# Side-chain changes at a minibinder interface with filamentous hemagglutinin

A histidine, next to a tryptophan on a target helix, marks the site on gammaproteobacterial filamentous hemagglutinin addressed by this 64-residue minibinder. All structures and binding outcomes were computed, and none was measured.

Target sequence: MSASAAEHVQEGQVWHYQTRAGEESSQLYIVQIDRHEKLGPIYHIALDGLKLRNPNIEGGLQTDLPHLPIGEAALQSSVTQLISSGAPMPDVSEGYGHWKAAFDAGEGGIFTIPVGQAVGYIEEIVNQ

Starting binder sequence: SIEEKLKKYKGRKIDLKTPGEVKKFLIEKVGFSLKEAINFLTTLAAASGSPEEVLKRFIEKLEQ

Structure prediction before any mutation:
Amino acid sequence: MSASAAEHVQEGQVWHYQTRAGEESSQLYIVQIDRHEKLGPIYHIALDGLKLRNPNIEGGLQTDLPHLPIGEAALQSSVTQLISSGAPMPDVSEGYGHWKAAFDAGEGGIFTIPVGQAVGYIEEIVNQ
Amino acid sequence: SIEEKLKKYKGRKIDLKTPGEVKKFLIEKVGFSLKEAINFLTTLAAASGSPEEVLKRFIEKLEQ
């Protein structure tokens, strides 16, 4: 059990988290929380300050991940310190819509690994 | 919407064997913008199974 400074994650919060090396300035935005009967809370987050290698981006470097759906345990194991509450949130609506369509069709999911590992996996996919 | 773009491929044989082929298909064949591709690849990555398998199953479940 982690004894973090903020034990209750809420919409509108910005957090520090366990980043990949070199991305320590990345901030995590809690944009929306859905309640699911079996999965529990589903956190729709956004990240800035990334150095995600992506050959489809001019300059090869993606600085944000506009939407990432993640479970409670994985999120709790990732966050380290609350930065602020009630912050203006990034717009996740496009990514959320894509996710919701897949999830409602029974083909979607949520990440159950720590945020930094999820970023690494996405990087791996975009570089294949 | 990406759903409308993907509906055109329902019922077609789509031979995608790697996540790289999925990325190329979405951008070059389906016509996703880069932002659409980033968001949708994240959705596929969150799902169970390979991105190519998830994409194929999702396309077949789209309403015509």

Binder helix 3 ran past that histidine, target H98, and reached the target's F111 and Y121. Helix 1 also touched H98, helix 2 met target I125, V126 and Q128, and helix 4 faced target E107. Each step changed the binder and was compared with the parent, the best design up to that point.

## The H98 helix and its surroundings

The first step, F58L, replaced a helix 4 ring that rested against target A101, A102, A105 and E107. Predicted binding was essentially unchanged, and the parent was kept. Leucine retained only A102 and E107, suggesting that the ring's wider coverage added little.

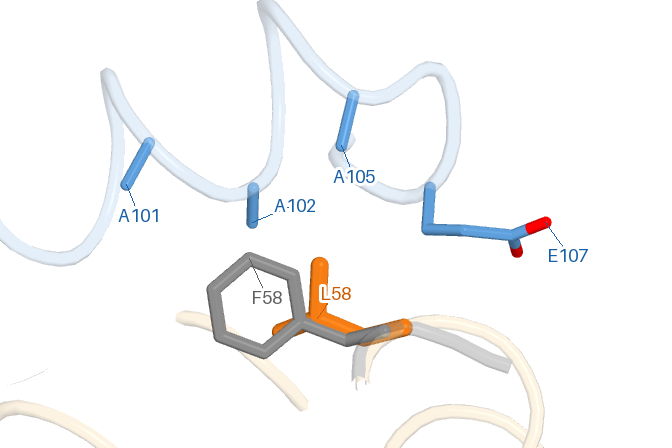
F58L beside target A101, A102, A105 and E107, with the old side chain gray, the new one orange and target residues blue. Only one of the repeated predictions is pictured each time, with dashes for its possible hydrogen bonds; the text goes by what most predictions agree on, which may be fewer bonds.

E3K/N39E/F40P/R57Y altered residues touching target A101, G95, H98 and E107, respectively, the last through a salt bridge. The variant was predicted to bind far more weakly, and no reliable complex emerged. Proline could have distorted helix 3, and glutamate could have repelled target E94, but neither was tested alone.

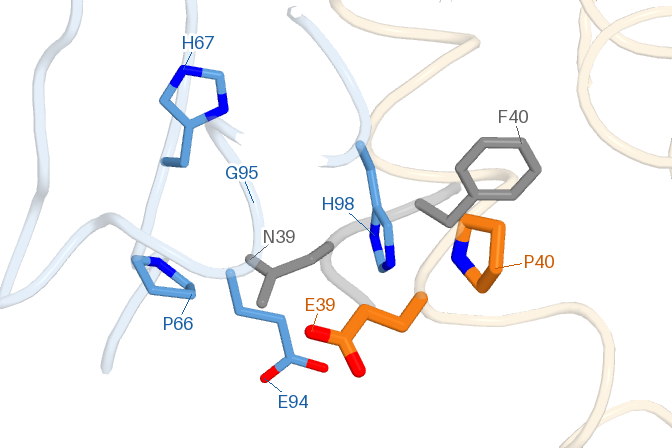
N39E/F40P near target E94, G95 and H98.

In helix 3, I38M exchanged a branched side chain that lay against target Q62. This design was predicted to bind more tightly and became the parent. Methionine reached target V126, while binder N39 and the F40 backbone gained contacts with H98. A longer, flexible chain probably suited the hydrophobic valine in this arrangement of the complex.

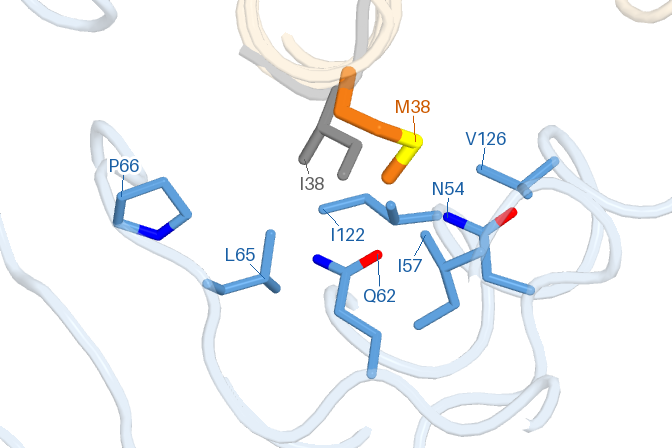
I38M among target Q62, L65, P66, I122 and V126.

I2K put a charge in helix 1, where isoleucine had touched target H98. Much weaker binding was predicted. The variant had no dependable placement on the target, so the cause was uncertain, although a long, charged chain may have fitted poorly beside the histidine or disturbed the binder's own packing.

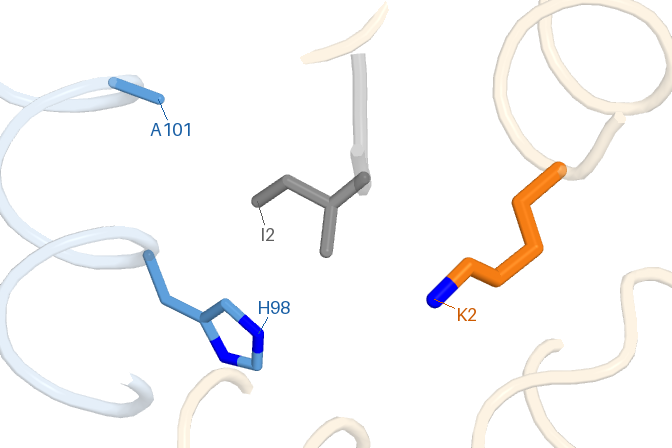
I2K laid onto the parent's pose, with target H98 and A101.

## From E94 to the F111 and Y121 patch

Before K35H/A45M/P51D/R57V, binder K35 and R57 formed salt bridges with target E94 and E107, A45 sat against F111 and Y121, and P51 grazed Y121 and I125. The combination was predicted to bind far more weakly, with no credible docking. Losing both ion pairs or crowding the aromatic patch could each have contributed.

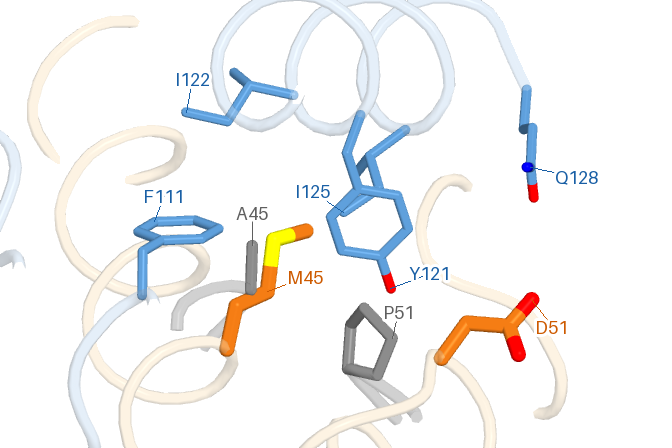
A45M/P51D laid onto the parent's pose, near target F111, Y121 and I125.

T43S removed one methyl group from a helix 3 residue that touched target W99 and hydrogen-bonded to its backbone. The model predicted weaker binding. Serine still touched W99 but lost the hydrogen bond, and the H98 contacts of binder N39 and the F40 backbone disappeared. The methyl may have helped seat this stretch of helix.

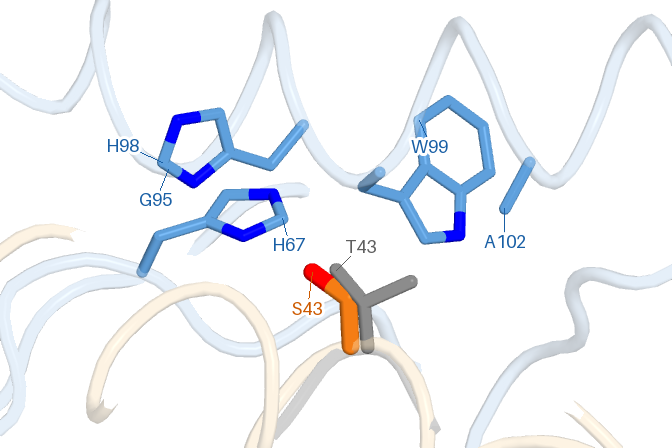
T43S with target H98, W99 and A102.

The next step, I2N/E3W/P19I/F58I, spanned three binder helices. The old residues touched target H98, A101, the I125 and Q128 pair, and the surface from A101 to E107, respectively. Predicted binding became much weaker. Without a trustworthy complex, the loss could not be traced to any one change.

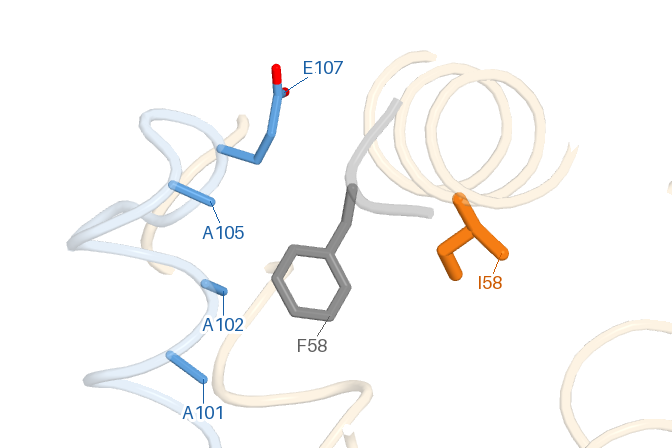
F58I laid onto the parent's pose, beside target A101, A102, A105 and E107.

F40Q/L41D/P51E/F58L replaced the ring against target H98, two residues lightly touching I125, and the ring beside A102. This variant was predicted to bind far more weakly and found no convincing position. Two new carboxylates near hydrophobic I125 were a plausible cost, whereas F58L alone had been neutral in the starting design.

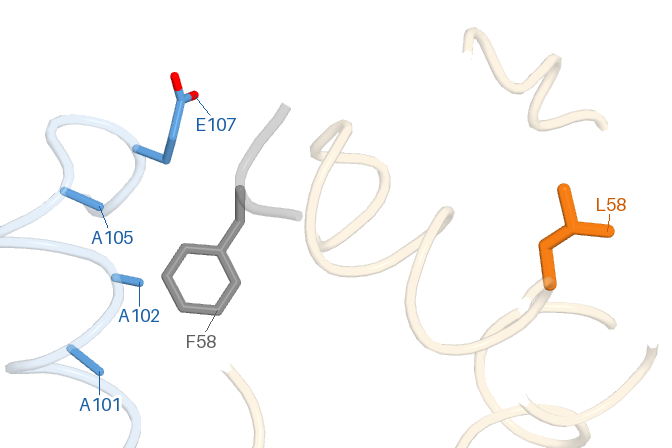
F58L laid onto the parent's pose, with target A101, A102, A105 and E107.

## The G108 loop and H98

At the end of helix 3, A47Y enlarged a residue that sat against target G108. The prediction was for much weaker binding, and no reliable complex was obtained. Since glycine has no side chain, the alanine lay close to the target's backbone, probably leaving too little room for a ring.

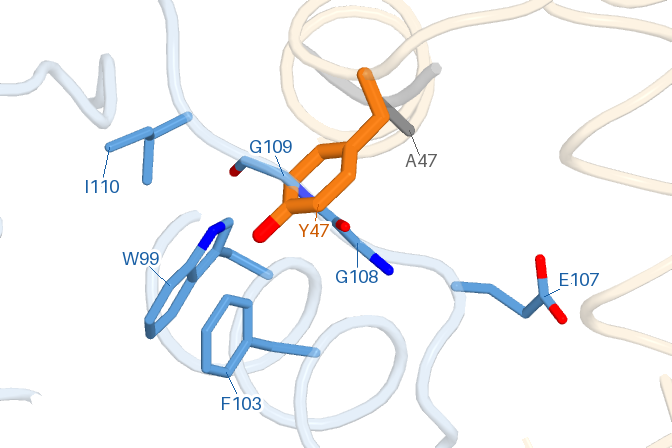
A47Y laid onto the parent's pose, near target W99, E107, G108 and G109.

F40Q was then made alone, at a residue that leaned on target H98 and hydrogen-bonded to it through the backbone. Tighter binding was predicted, and the variant became the parent. The glutamine side chain formed a hydrogen bond with H98, which binder T43 now also touched. An amide apparently suited the polar imidazole better than a phenyl ring did. This also made F40Q an unlikely cause of the earlier loss with F40Q/L41D/P51E/F58L.

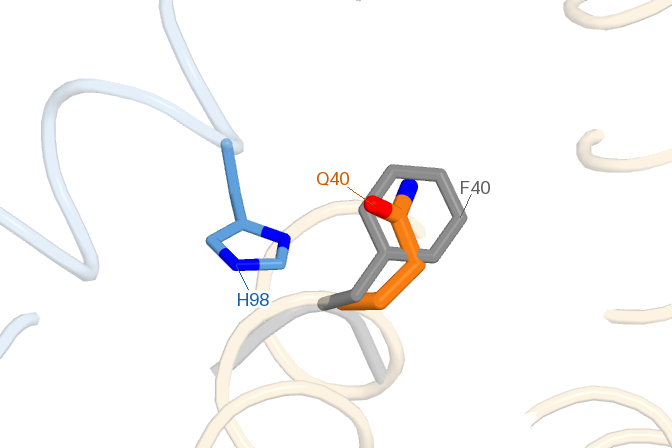
F40Q beside target H98.

N39G/A45S/A47R/R57V changed the residues contacting target G95 and H98, the F111 and Y121 patch, G108, and E107, respectively. It was predicted to bind much more weakly, and its placement was unresolved. Arginine at position 47 may have crowded the target loop, as tyrosine seemed to, though the other changes could also have mattered.

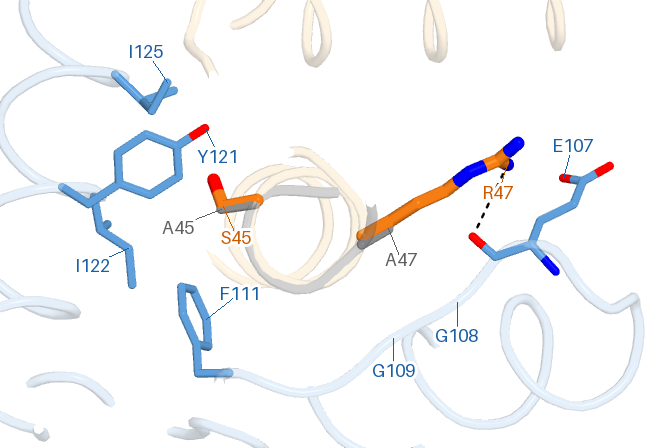
A45S/A47R near target G108, F111 and Y121.

M38I restored the original isoleucine where methionine had reached target V126. Binding was predicted to be far weaker. Isoleucine lay against target Q62 and P66, and the binder lost contacts from E3 to A101, P19 to I125 and L34 to N56. In this background, methionine's reach seemed to help hold the binder in place.

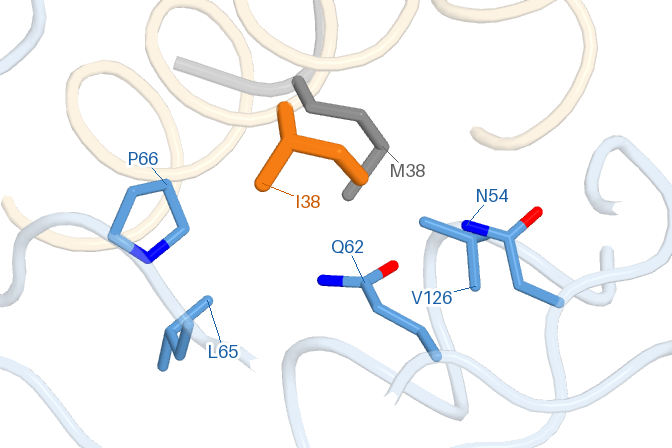
M38I among target Q62, L65, P66 and V126.

A47V added two methyl groups to the alanine facing target G108. The variant was predicted to bind more weakly. Valine touched both G108 and G109, but helix 1 lost its contacts with H98 and A101. Even modest bulk appeared to displace the binder, at a smaller cost than with tyrosine.

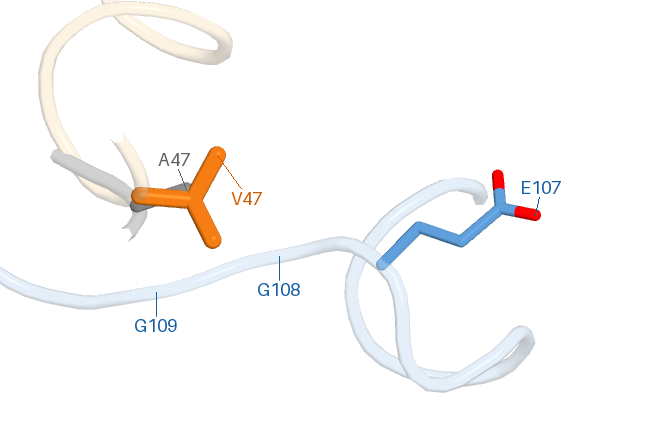
A47V beside target E107, G108 and G109.

## The I125 to Q128 edge and E107

L41M replaced a helix 3 leucine that only brushed target I125 and V126. The variant was predicted to bind about as tightly as the parent and was not retained. Methionine packed more fully against both residues, so closer hydrophobic contact here brought no evident benefit.

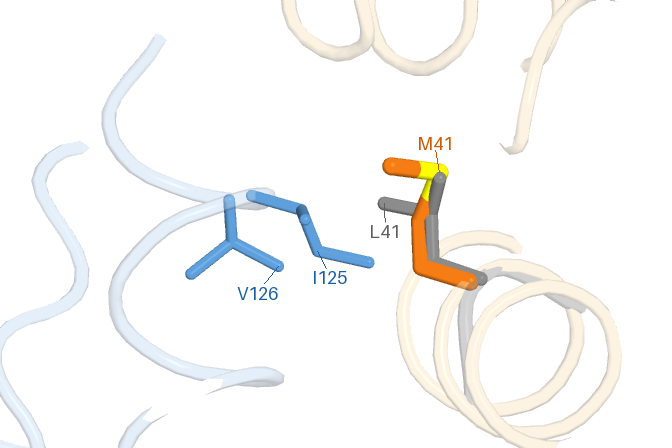
L41M with target I125 and V126.

G20A added a methyl group to a helix 2 glycine that lay just within reach of target Q128. Far weaker binding was predicted. Alanine made no lasting target contact, and the binder shifted, losing its hold on H98 and A101 through helix 1 and on I125 through P19. Glycine may have allowed a close backbone approach that a methyl obstructed.

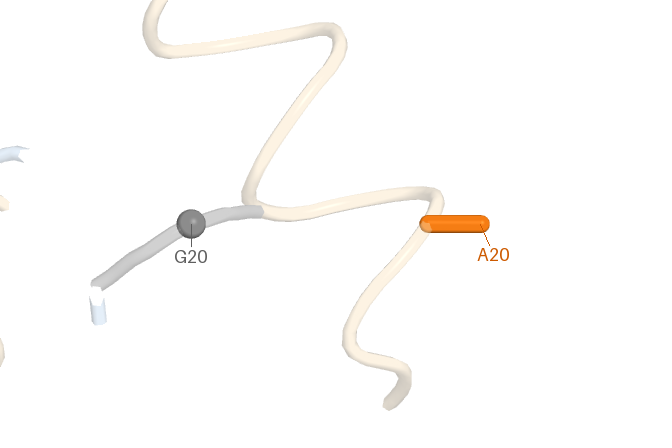
G20A, with the parent binder laid onto the new pose and no target residue close enough to be drawn.

In helix 4, R57H replaced the arginine that packed against target E107 and formed a salt bridge with it. This change was predicted to make binding much weaker. Histidine had no persistent target contact, and helix 1 again lost H98 and A101. Shorter and mostly uncharged, it probably could not sustain the ion pair.

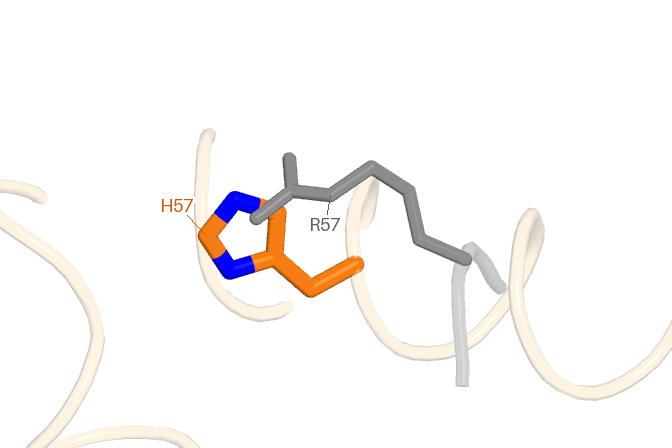
R57H, with the parent binder laid onto the new pose and no target residue near enough to be drawn.

I2A/T18S/K23P/M38I changed the isoleucine on target H98, a loop threonine without steady contacts, a lysine that touched N56 and hydrogen-bonded to the V126 backbone, and the methionine on V126. The combination was predicted to bind more tightly and was carried forward. Binder S18 hydrogen-bonded to the backbone of target Q128, G20 made a backbone-to-backbone bond with I125, and I38 met Q62 and P66. A2 barely reached E94, and P23 only skimmed N56 and V126. Because M38I alone had been costly, its effect appeared to depend on the accompanying changes, none of which was isolated. Similar contact shifts had occurred in variants predicted to bind more weakly, so the contacts did not fully explain the gain.

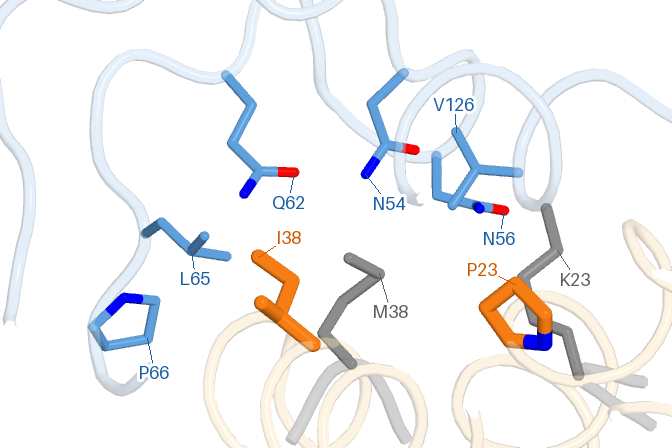
K23P/M38I near target N56, Q62, P66 and V126.

## The resulting interface

That design was the best overall, with a confidently modelled interface, and was predicted to bind far more tightly than the starting binder. It carried I2A/T18S/K23P/F40Q, with position 38 back at isoleucine.

Final binder sequence: SAEEKLKKYKGRKIDLKSPGEVPKFLIEKVGFSLKEAINQLTTLAAASGSPEEVLKRFIEKLEQ

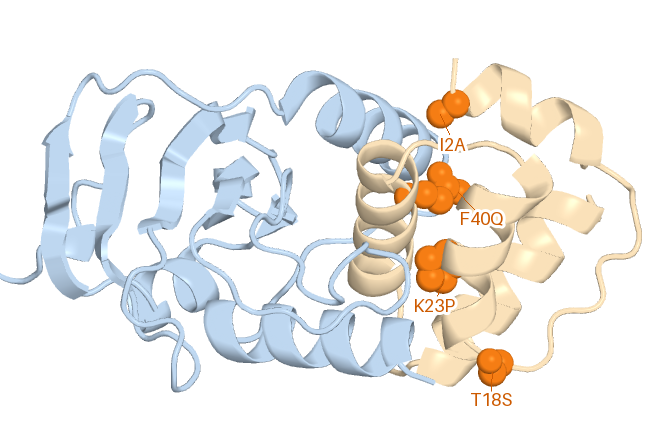
The final complex, with the target pale blue, the binder pale orange and side chains that differ from the start as orange spheres.

The predictions favored an interface carried by binder helix 3: glutamine at 40 to hydrogen-bond with target H98, threonine rather than serine at 43 against W99, and alanines at 45 to 47 along G108 to F111 and Y121. At the target's I125 to Q128 edge, they favored glycine at binder position 20, and the final model added hydrophobic packing from L41, P51 and V54. Position 38 took a hydrophobic side chain, with methionine preferred unless I2A/T18S/K23P accompanied the isoleucine. Arginine was favored at 57, although its salt bridge with target E107 was absent from the final model.

The clearest things to avoid, according to the predictions, were added bulk at binder positions 20 and 47, lysine at 2 and histidine at 57. Acidic residues facing target I125 and proline within helix 3 were also suspect, but were tried only in combinations.